The target was the head-tail adaptor protein from Paenibacillus.

Target sequence: MVKTNMIVKVQRHSQRYNENNNPIGDPEFQDVATGVHAFVRYVTGQLRQEEPGLLPTSTHLVRMQNTVRVLRPNDPTLSKPDRIVLNGRPYQVDAIDDIQFPGLYQIQLSEDMR

Starting binder sequence: PDPDEVVRIIQEAAEEDFDPDEVSDKEFGRRLYRRLVEEVGPGFATRTFLLRVLERLKDGDAIDALWNLYSYIFHNQ

Structure prediction before any mutation:
Amino acid sequence: MVKTNMIVKVQRHSQRYNENNNPIGDPEFQDVATGVHAFVRYVTGQLRQEEPGLLPTSTHLVRMQNTVRVLRPNDPTLSKPDRIVLNGRPYQVDAIDDIQFPGLYQIQLSEDMR
Amino acid sequence: PDPDEVVRIIQEAAEEDFDPDEVSDKEFGRRLYRRLVEEVGPGFATRTFLLRVLERLKDGDAIDALWNLYSYIFHNQ
């Protein structure tokens, strides 16, 4: 298995507004956090044997501090799931475990952008 | 125990003696636990203290090391 220390971004699909509360452009993904330290594992057959509950579409498993807010993909405030950008490529947040280890997220990512 | 000293030990363990092909996550957690007990005593092994340690980490490999330590203490005992 491959373990990688990365600096990632968290992005959220949202409408930007100017100082007069008028929208600027269309809704698009905005950086909500940058410079985020994360541990990233690529999902392999070996990892699936070790980690129950991985979704079939998951390509990455991420562990990071919960001081940077990442929203659940079914959060009612979202029009699209959050993204994690790693190695310059965006990946969709498909699942978050924020209960098992207080203070940490374990996040599953996929390439299946909606 | 001093949270900064525990942070230093975790960061060193994440960097120095890690061979991911030979040391499972579970075995790494066990070794880190034993190292910490030896160096700072067993008082670090509480959820509250480990949250203070987590808040101080700025390294993904150290975050993973803490995850493995936490799992050893609370999920594999």
């Amino acid at each position: 298995m491959v373990k990688t220390n990365m600096i990632v971004k968290v992005q959220r699909h949202s409408q930007r507004y100017n100082e007069n509360n008028n929208p600027i452009g269309d809704p698009e993904f905005q950086d909500v956090a940058t410079g985020v330290h994360a541990f990233v594992r690529y999902v392999t057959g070996q990892l699936r044997q070790e980690e129950p509950g991985l979704l079939p579409t998951s390509t990455h498993l991420v562990r990071m501090q919960n001081t940077v807010r990442v929203l659940r993909p079914n959060d009612p405030t979202l029009s699209k799931p959050d993204r994690i950008v790693l190695n310059g490529r965006p990946y969709q947040v498909d699942a978050i475990d924020d209960i098992q280890f207080p203070g940490l997220y374990q996040i599953q990512l996929s390439e299946d952008m909606r | 125990p001093d949270p900064d000293e525990v942070v230093r030990i975790i960061q060193e363990a994440a960097e120095e003696d890690f061979d991911p092909d030979e040391v499972s996550d579970k075995e790494f957690g066990r070794r880190l636990y034993r190292r910490l007990v030896e160096e700072v005593g067993p008082g670090f092994a509480t959820r509250t203290f480990l949250l203070r340690v987590l808040e101080r980490l700025k390294d993904g490999d150290a975050i993973d090391a803490l995850w493995n330590l936490y799992s050893y203490i609370f999920h594999n005992q």

All structures and effects described here were predicted by computer models, and none was checked by experiment.

The first step made the replacement K58R in a loop of the starting binder, which had no reliable placement on the target. The variant was predicted to bind more tightly and became the working design. Arg58 hydrogen-bonded to target His37, but through its backbone, which left the advantage of the arginine side chain unexplained.

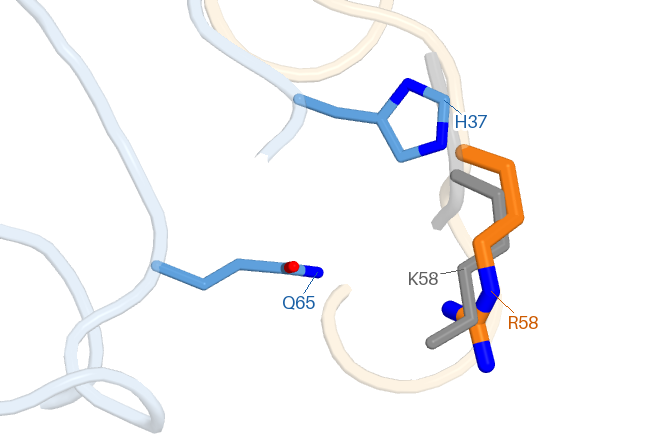
K58R near target His37 and Gln65, with the old side chain gray, the new one orange and target residues blue. Each close-up shows one of several predicted models, with close polar atoms joined by dashes; only those that persist from model to model count as bonds in the text.

Step 2 combined L54F, L57E, D64E and L66V. Leu54 and Leu57 had made backbone hydrogen bonds to target Gln65, Asp64 had paired with target Arg63, and Leu66 had rested on target Phe101. Predicted binding was far weaker, and the variant was dropped. It could not be placed with confidence, perhaps because changing three leucines disturbed nonpolar packing.

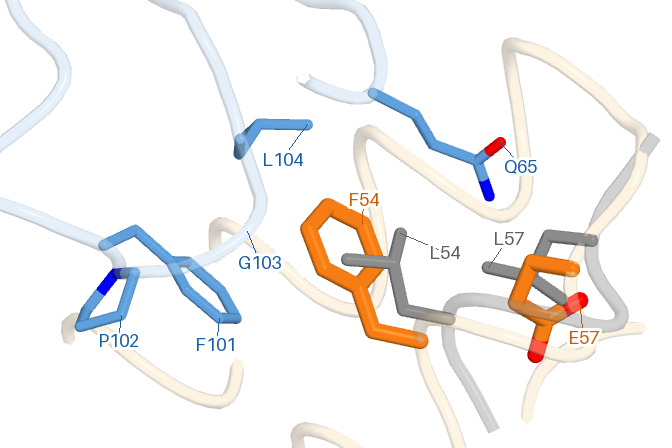
L54F and L57E beside target Gln65 and Phe101 to Leu104.

Next came L51K, E55G, L57W and R58Q. Leu51 had grazed target Phe101 to Gly103 and Glu55 target Gln65, while the backbones of Leu57 and Arg58 had bonded to target Gln65 and His37, respectively. This variant was predicted to bind much more weakly and was set aside. Without a dependable complex, no single replacement could be blamed.

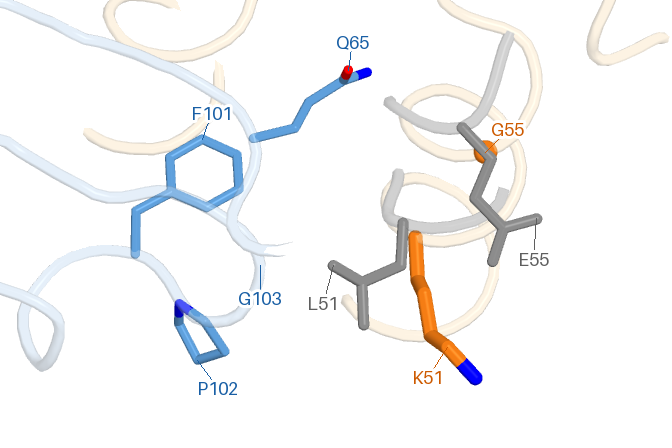
L51K and E55G overlaid on the earlier pose, near target Gln65 and Phe101 to Gly103.

Step 4 paired E15Q with E55S. Glu15 had made no lasting target contact, and Glu55 had only brushed target Gln65. Computed binding weakened sharply, so both glutamates stayed. The variant had no well-defined position, a loss those sparse contacts did not explain.

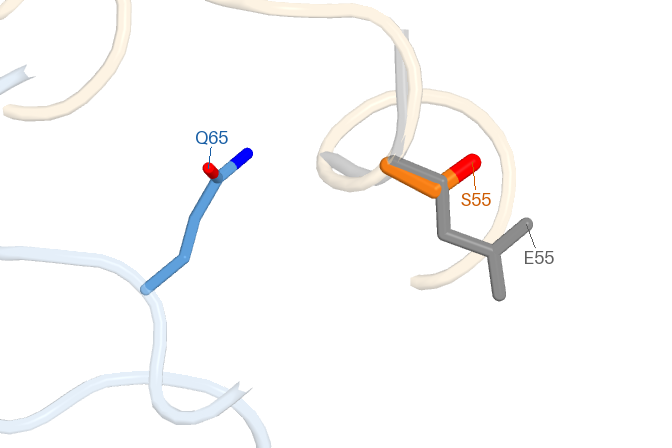
E55S overlaid on the earlier pose, beside target Gln65.

In step 5, D61N and D64N turned two acids of binder helix 4 into amides. Asp61 had lightly touched target Thr4, Asn5 and Phe39, while Asp64 had lain against target Phe39 and formed a salt bridge with target Arg63. The variant was predicted to bind far more tightly, and both replacements were kept. Asn61 hydrogen-bonded to target Thr4 and packed against Asn5, while Asn64 retained target Phe39 and hydrogen-bonded to Arg63. Neutral amides may have cost less to withdraw from water, although their separate contributions were unresolved.

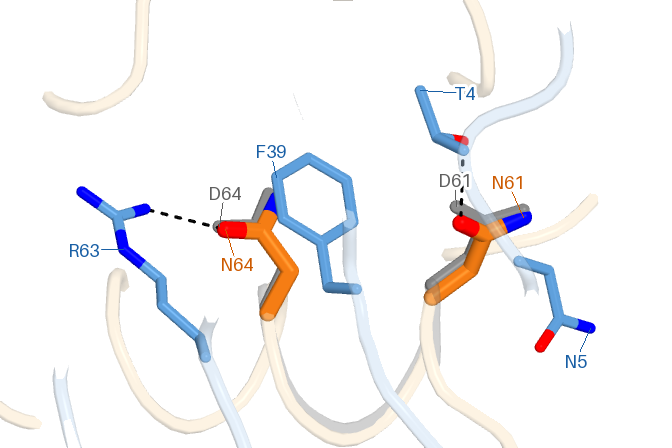
D61N and D64N with target Thr4, Asn5, Phe39 and Arg63.

Step 6 tested E55S alone, changing the glutamate that skimmed target Gln65. Much weaker binding was predicted, and Glu55 was retained. No reliable complex formed. Serine's low helix propensity may have unsettled binder helix 3.

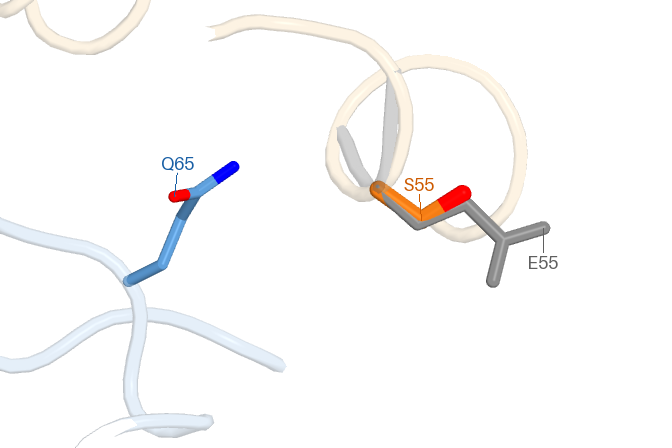
E55S and target Gln65, superimposed on the earlier pose.

D59Y then replaced a loop aspartate that had hydrogen-bonded to target Asn5. The variant was predicted to bind more weakly and was not kept. Tyr59 only grazed target Asn5 and His37, while binder Arg58 lost its packing against target His37 and binder Asn61 its bond to target Thr4. New salt bridges from binder Asp25 to target Lys3 and Arg41 apparently did not compensate.

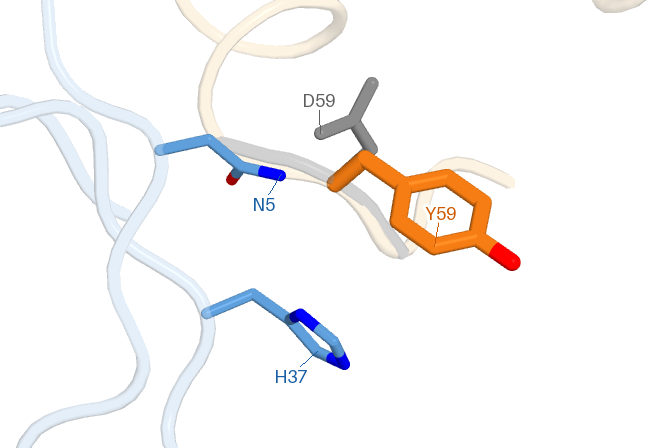
D59Y beside target Asn5 and His37.

Step 8, D25E, lengthened an acid in binder helix 2 that had paired with target Arg63 near target Glu51. Predicted binding tightened, and Glu25 joined the working design. It formed salt bridges with both target Arg41 and Arg63. The extra reach probably outweighed repulsion from the nearby target Glu50 and Glu51.

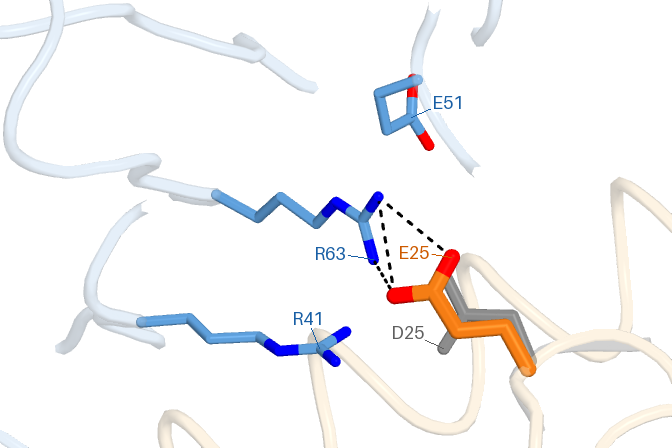
D25E with target Arg41, Glu51 and Arg63.

In step 9, D59N neutralized the aspartate bonded to target Asn5. The binder was predicted to bind far more weakly, so Asp59 stayed. No trustworthy placement emerged. The carboxylate may have supported the loop's shape in a way that neither asparagine nor tyrosine reproduced.

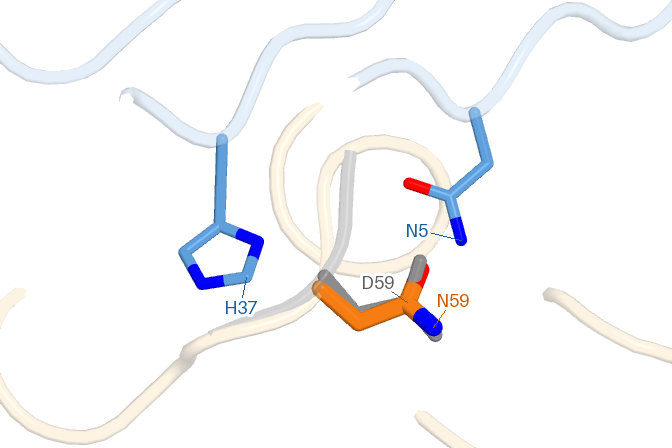
D59N overlaid on the earlier pose, near target Asn5 and His37.

Step 10 introduced L54A, G60S, N61D and W67F. Leu54 had packed against target Gln65, Gly103 and Leu104, Gly60 and Asn61 had bonded to target Asn5 and Thr4, respectively, and Trp67 had covered target Arg63, Phe101, Leu104 and Gln106. Modelled binding was weaker, and the set was discarded. Ser60 added packing against target Asn5, Ala38 and Phe39, but Ala54 and Phe67 missed target Leu104, and Asp61 lacked the Thr4 bond. The smaller ring or the restored charge may have been costly.

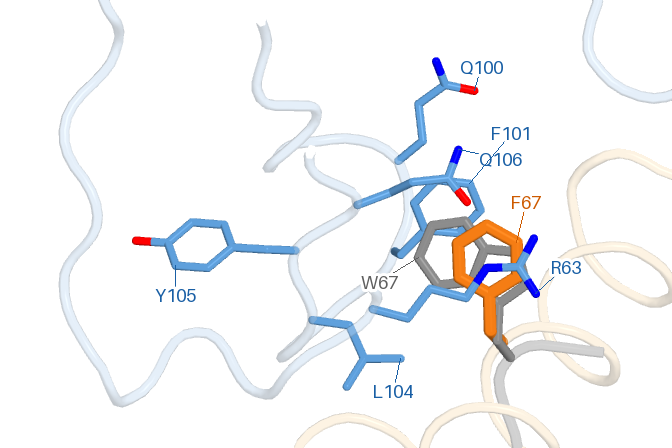
W67F among target Arg63, Phe101, Leu104 and Gln106.

Step 11 brought together L51A, L54A, E55A and R58P. Leu51 had contacted target Pro102, Leu54 target Gln65, Gly103 and Leu104, Glu55 target Gln65 (faintly), and Arg58 target His37. This variant was predicted to bind more tightly and became the working design. The backbone bonds to target Gln65 and His37 survived. Binder Leu66 and Tyr70 now reached target Leu104, and binder His75 bonded to target Gln100, although binder Asp59 and Asn61 lost their hydrogen bonds. Small, helix-favoring alanines may have let helix 4 settle closer, and proline may have stiffened the loop.

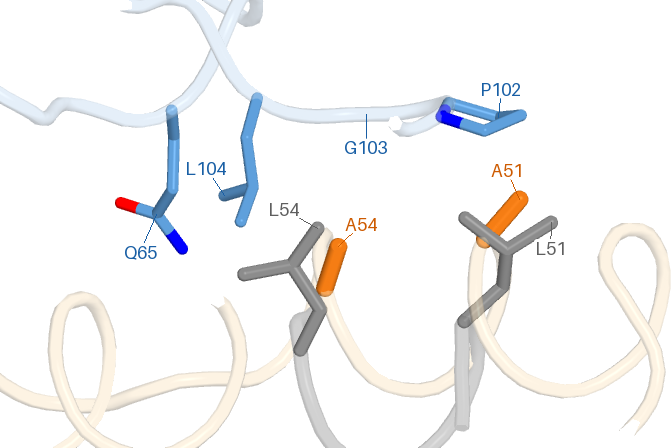
L54A and L51A with target Gln65, Pro102, Gly103 and Leu104.

E16H, E25Q, R47Q and A55L followed. Glu16 had had no stable partner, Glu25 had bridged target Arg41 and Arg63, Arg47 had engaged target Pro102 and the Gln100 backbone, and Ala55 had brushed target Gln65. Predicted binding fell steeply, leaving the working design unchanged. The variant's position was uncertain, plausibly because glutamine could not form the salt bridges of Glu25 or match the reach of Arg47.

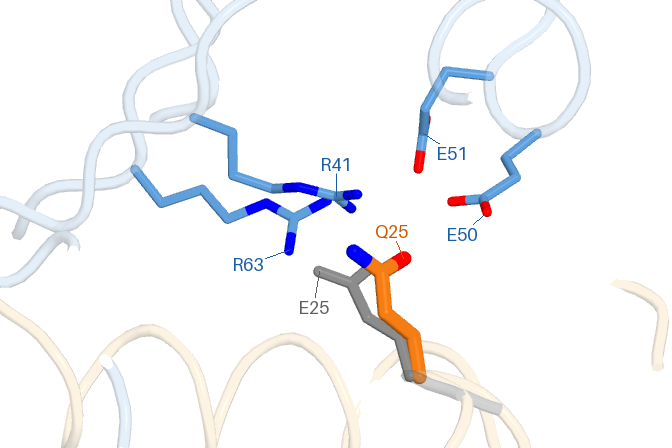
E25Q overlaid on the earlier pose, with target Arg41, Glu50, Glu51 and Arg63.

Step 13 comprised D17S, F18Y, R56N and N64T. Asp17 had lacked a steady contact, Phe18 and Arg56 had grazed target Met1 and Gln65, respectively, and Asn64 had held target Phe39 and Arg63. The variant was predicted to bind much more weakly and was rejected. Thr64 kept both partners, while Tyr18 left target Met1 and binder Ala51 lost target Pro102. These small changes did not explain so large a decline.

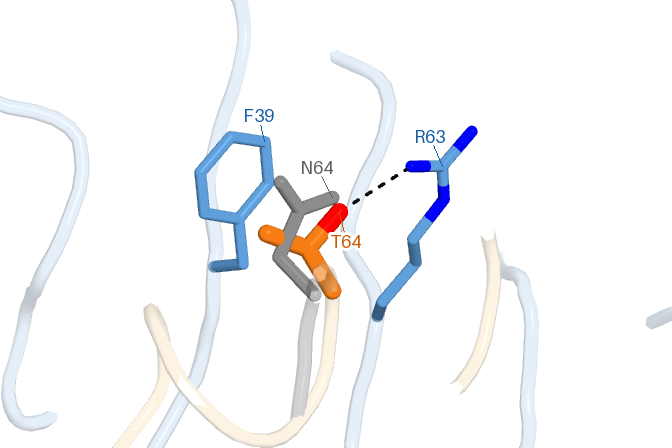
N64T beside target Phe39 and Arg63.

Step 14 tried F18Y, R56F, L57F and N64Y. Phe18 had lain near target Met1, Arg56 and the Leu57 backbone had met target Gln65, and Asn64 had engaged target Phe39 and Arg63. Far weaker binding was computed, and nothing was carried forward. No clear arrangement was found, possibly because the added rings crowded the interface.

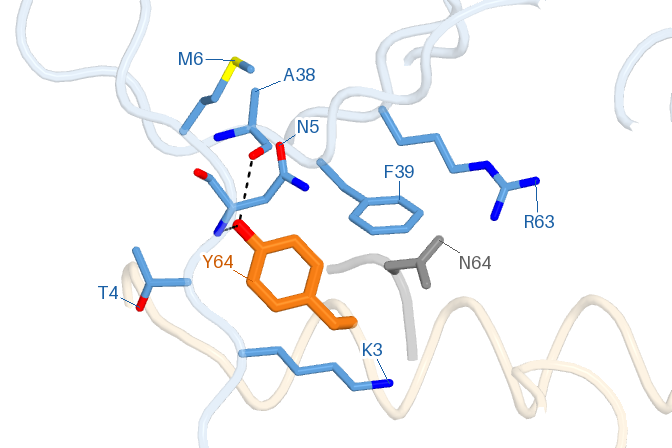
N64Y near target Thr4, Asn5, Phe39 and Arg63.

In step 15, the replacements were D17V, A54E, W67Y and S71W. Asp17 had had no regular partner, Ala54 had sat against target Gly103 and Leu104, and Trp67 and Ser71 had shared target Phe101. The variant was expected to bind much more weakly and was dropped. Its contacts could not be assigned, but a charge at position 54 or reshaped packing around target Phe101 may have suited this nonpolar patch poorly.

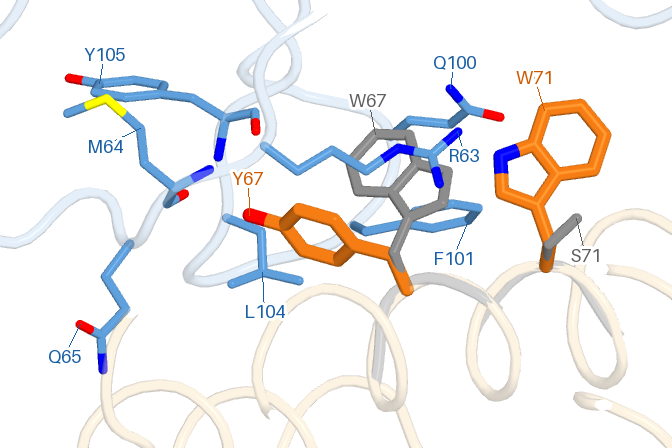
W67Y and S71W overlaid on the earlier pose, near target Arg63, Gln100, Phe101 and Leu104.

Step 16 combined E25I, Y70D, S71D and H75Q. Glu25 had paired with target Arg41 and Arg63, while Tyr70, Ser71 and His75 had surrounded target Phe101 and its neighbors. Binding was predicted to be far weaker, and the working design stood. The variant found no reliable position, probably because it gave up salt bridges and aromatic packing while bringing acids to a hydrophobic surface.

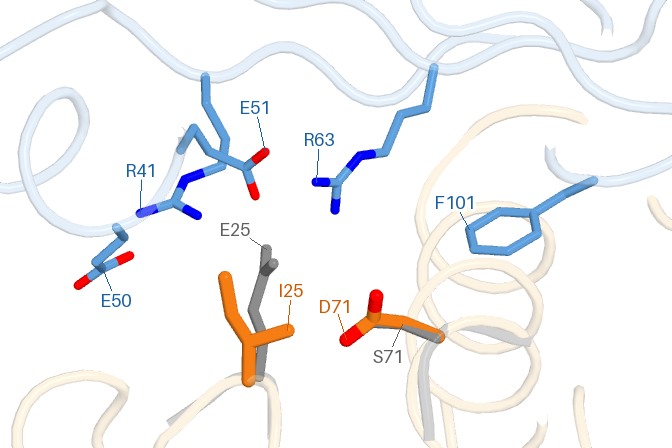
E25I and S71D overlaid on the earlier pose, with target Arg41, Arg63 and Phe101.

A54L next restored leucine where alanine had touched target Gly103 and Leu104. This variant was predicted to bind more weakly, so Ala54 stayed. Leu54 regained packing against target Gln65, and hydrogen bonds formed elsewhere to target Thr4 and the Gln100 backbone. However, binder Arg47 and Ala51 lost target Pro102, and binder Leu57 lost its bond to target Gln65. The larger side chain seemed to hold its neighbors away from the target.

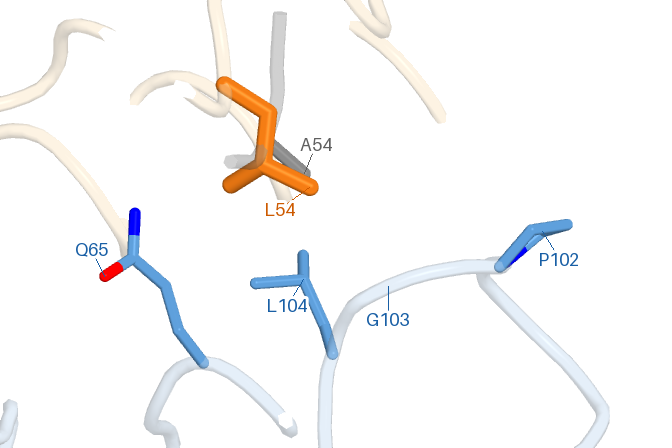
A54L with target Gln65, Pro102, Gly103 and Leu104.

Step 18 made A54W, D59Q, N61L and N64V. Ala54 had contacted target Gln65, Gly103 and Leu104, Asp59 target His37, Asn61 target Asn5, and Asn64 target Phe39 and Arg63. Much weaker binding was predicted, and the set was rejected. No dependable complex emerged. Tryptophan may have been too bulky, and the leucine and valine side chains could not hydrogen-bond to polar neighbors.

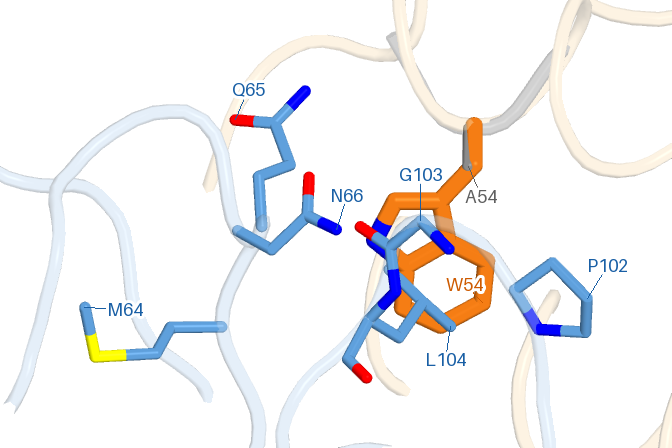
A54W overlaid on the earlier pose, near target Gln65, Pro102, Gly103 and Leu104.

The best design was the one from step 11, which carried D25E, L51A, L54A, E55A, K58P, D61N and D64N relative to the start. It had a confidently modelled interface and was predicted to bind far more tightly than the starting binder.

Final sequence: PDPDEVVRIIQEAAEEDFDPDEVSEKEFGRRLYRRLVEEVGPGFATRTFLARVAARLPDGNAINALWNLYSYIFHNQ

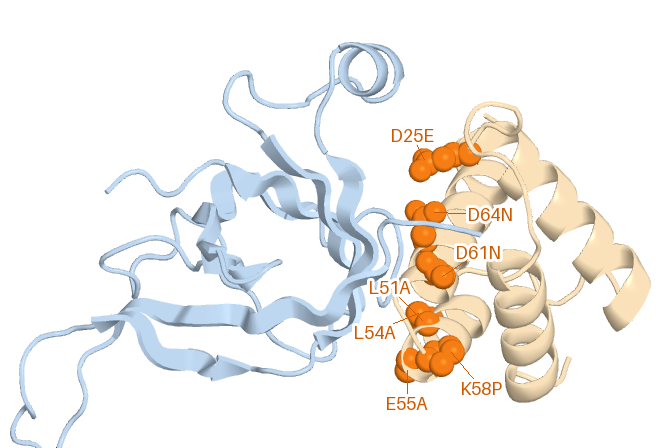
The final complex, with the target pale blue, the binder pale orange and side chains that differ from the start as orange spheres.

Overall, the predictions favored aromatic and nonpolar packing around target Gln100 to Leu104, supplied by binder Leu66, Trp67, Tyr70 and His75 and supported by Arg47 and Ser71. Small residues at binder positions 51 and 54 suited this patch, although only position 54 was tested alone. Target Arg41 and Arg63 were better matched by glutamate than by aspartate at binder position 25, whereas the surface around target Asn5 and Phe39 favored the pair of neutral amides at 61 and 64. Binder Ile63 packed against target His37 and Arg63 to Gln65, and the binder backbone at 54, 57, 58 and 60 bonded to target Gln65, His37 and Asn5.

The predictions argued against leucine at binder position 54 in the final setting, serine at 55, and asparagine or tyrosine in place of Asp59. Less directly, the combined replacements warned against removing the charge at 25, shrinking Trp67, replacing Asn64 with branched or aromatic residues, and placing acids against the target's nonpolar patch.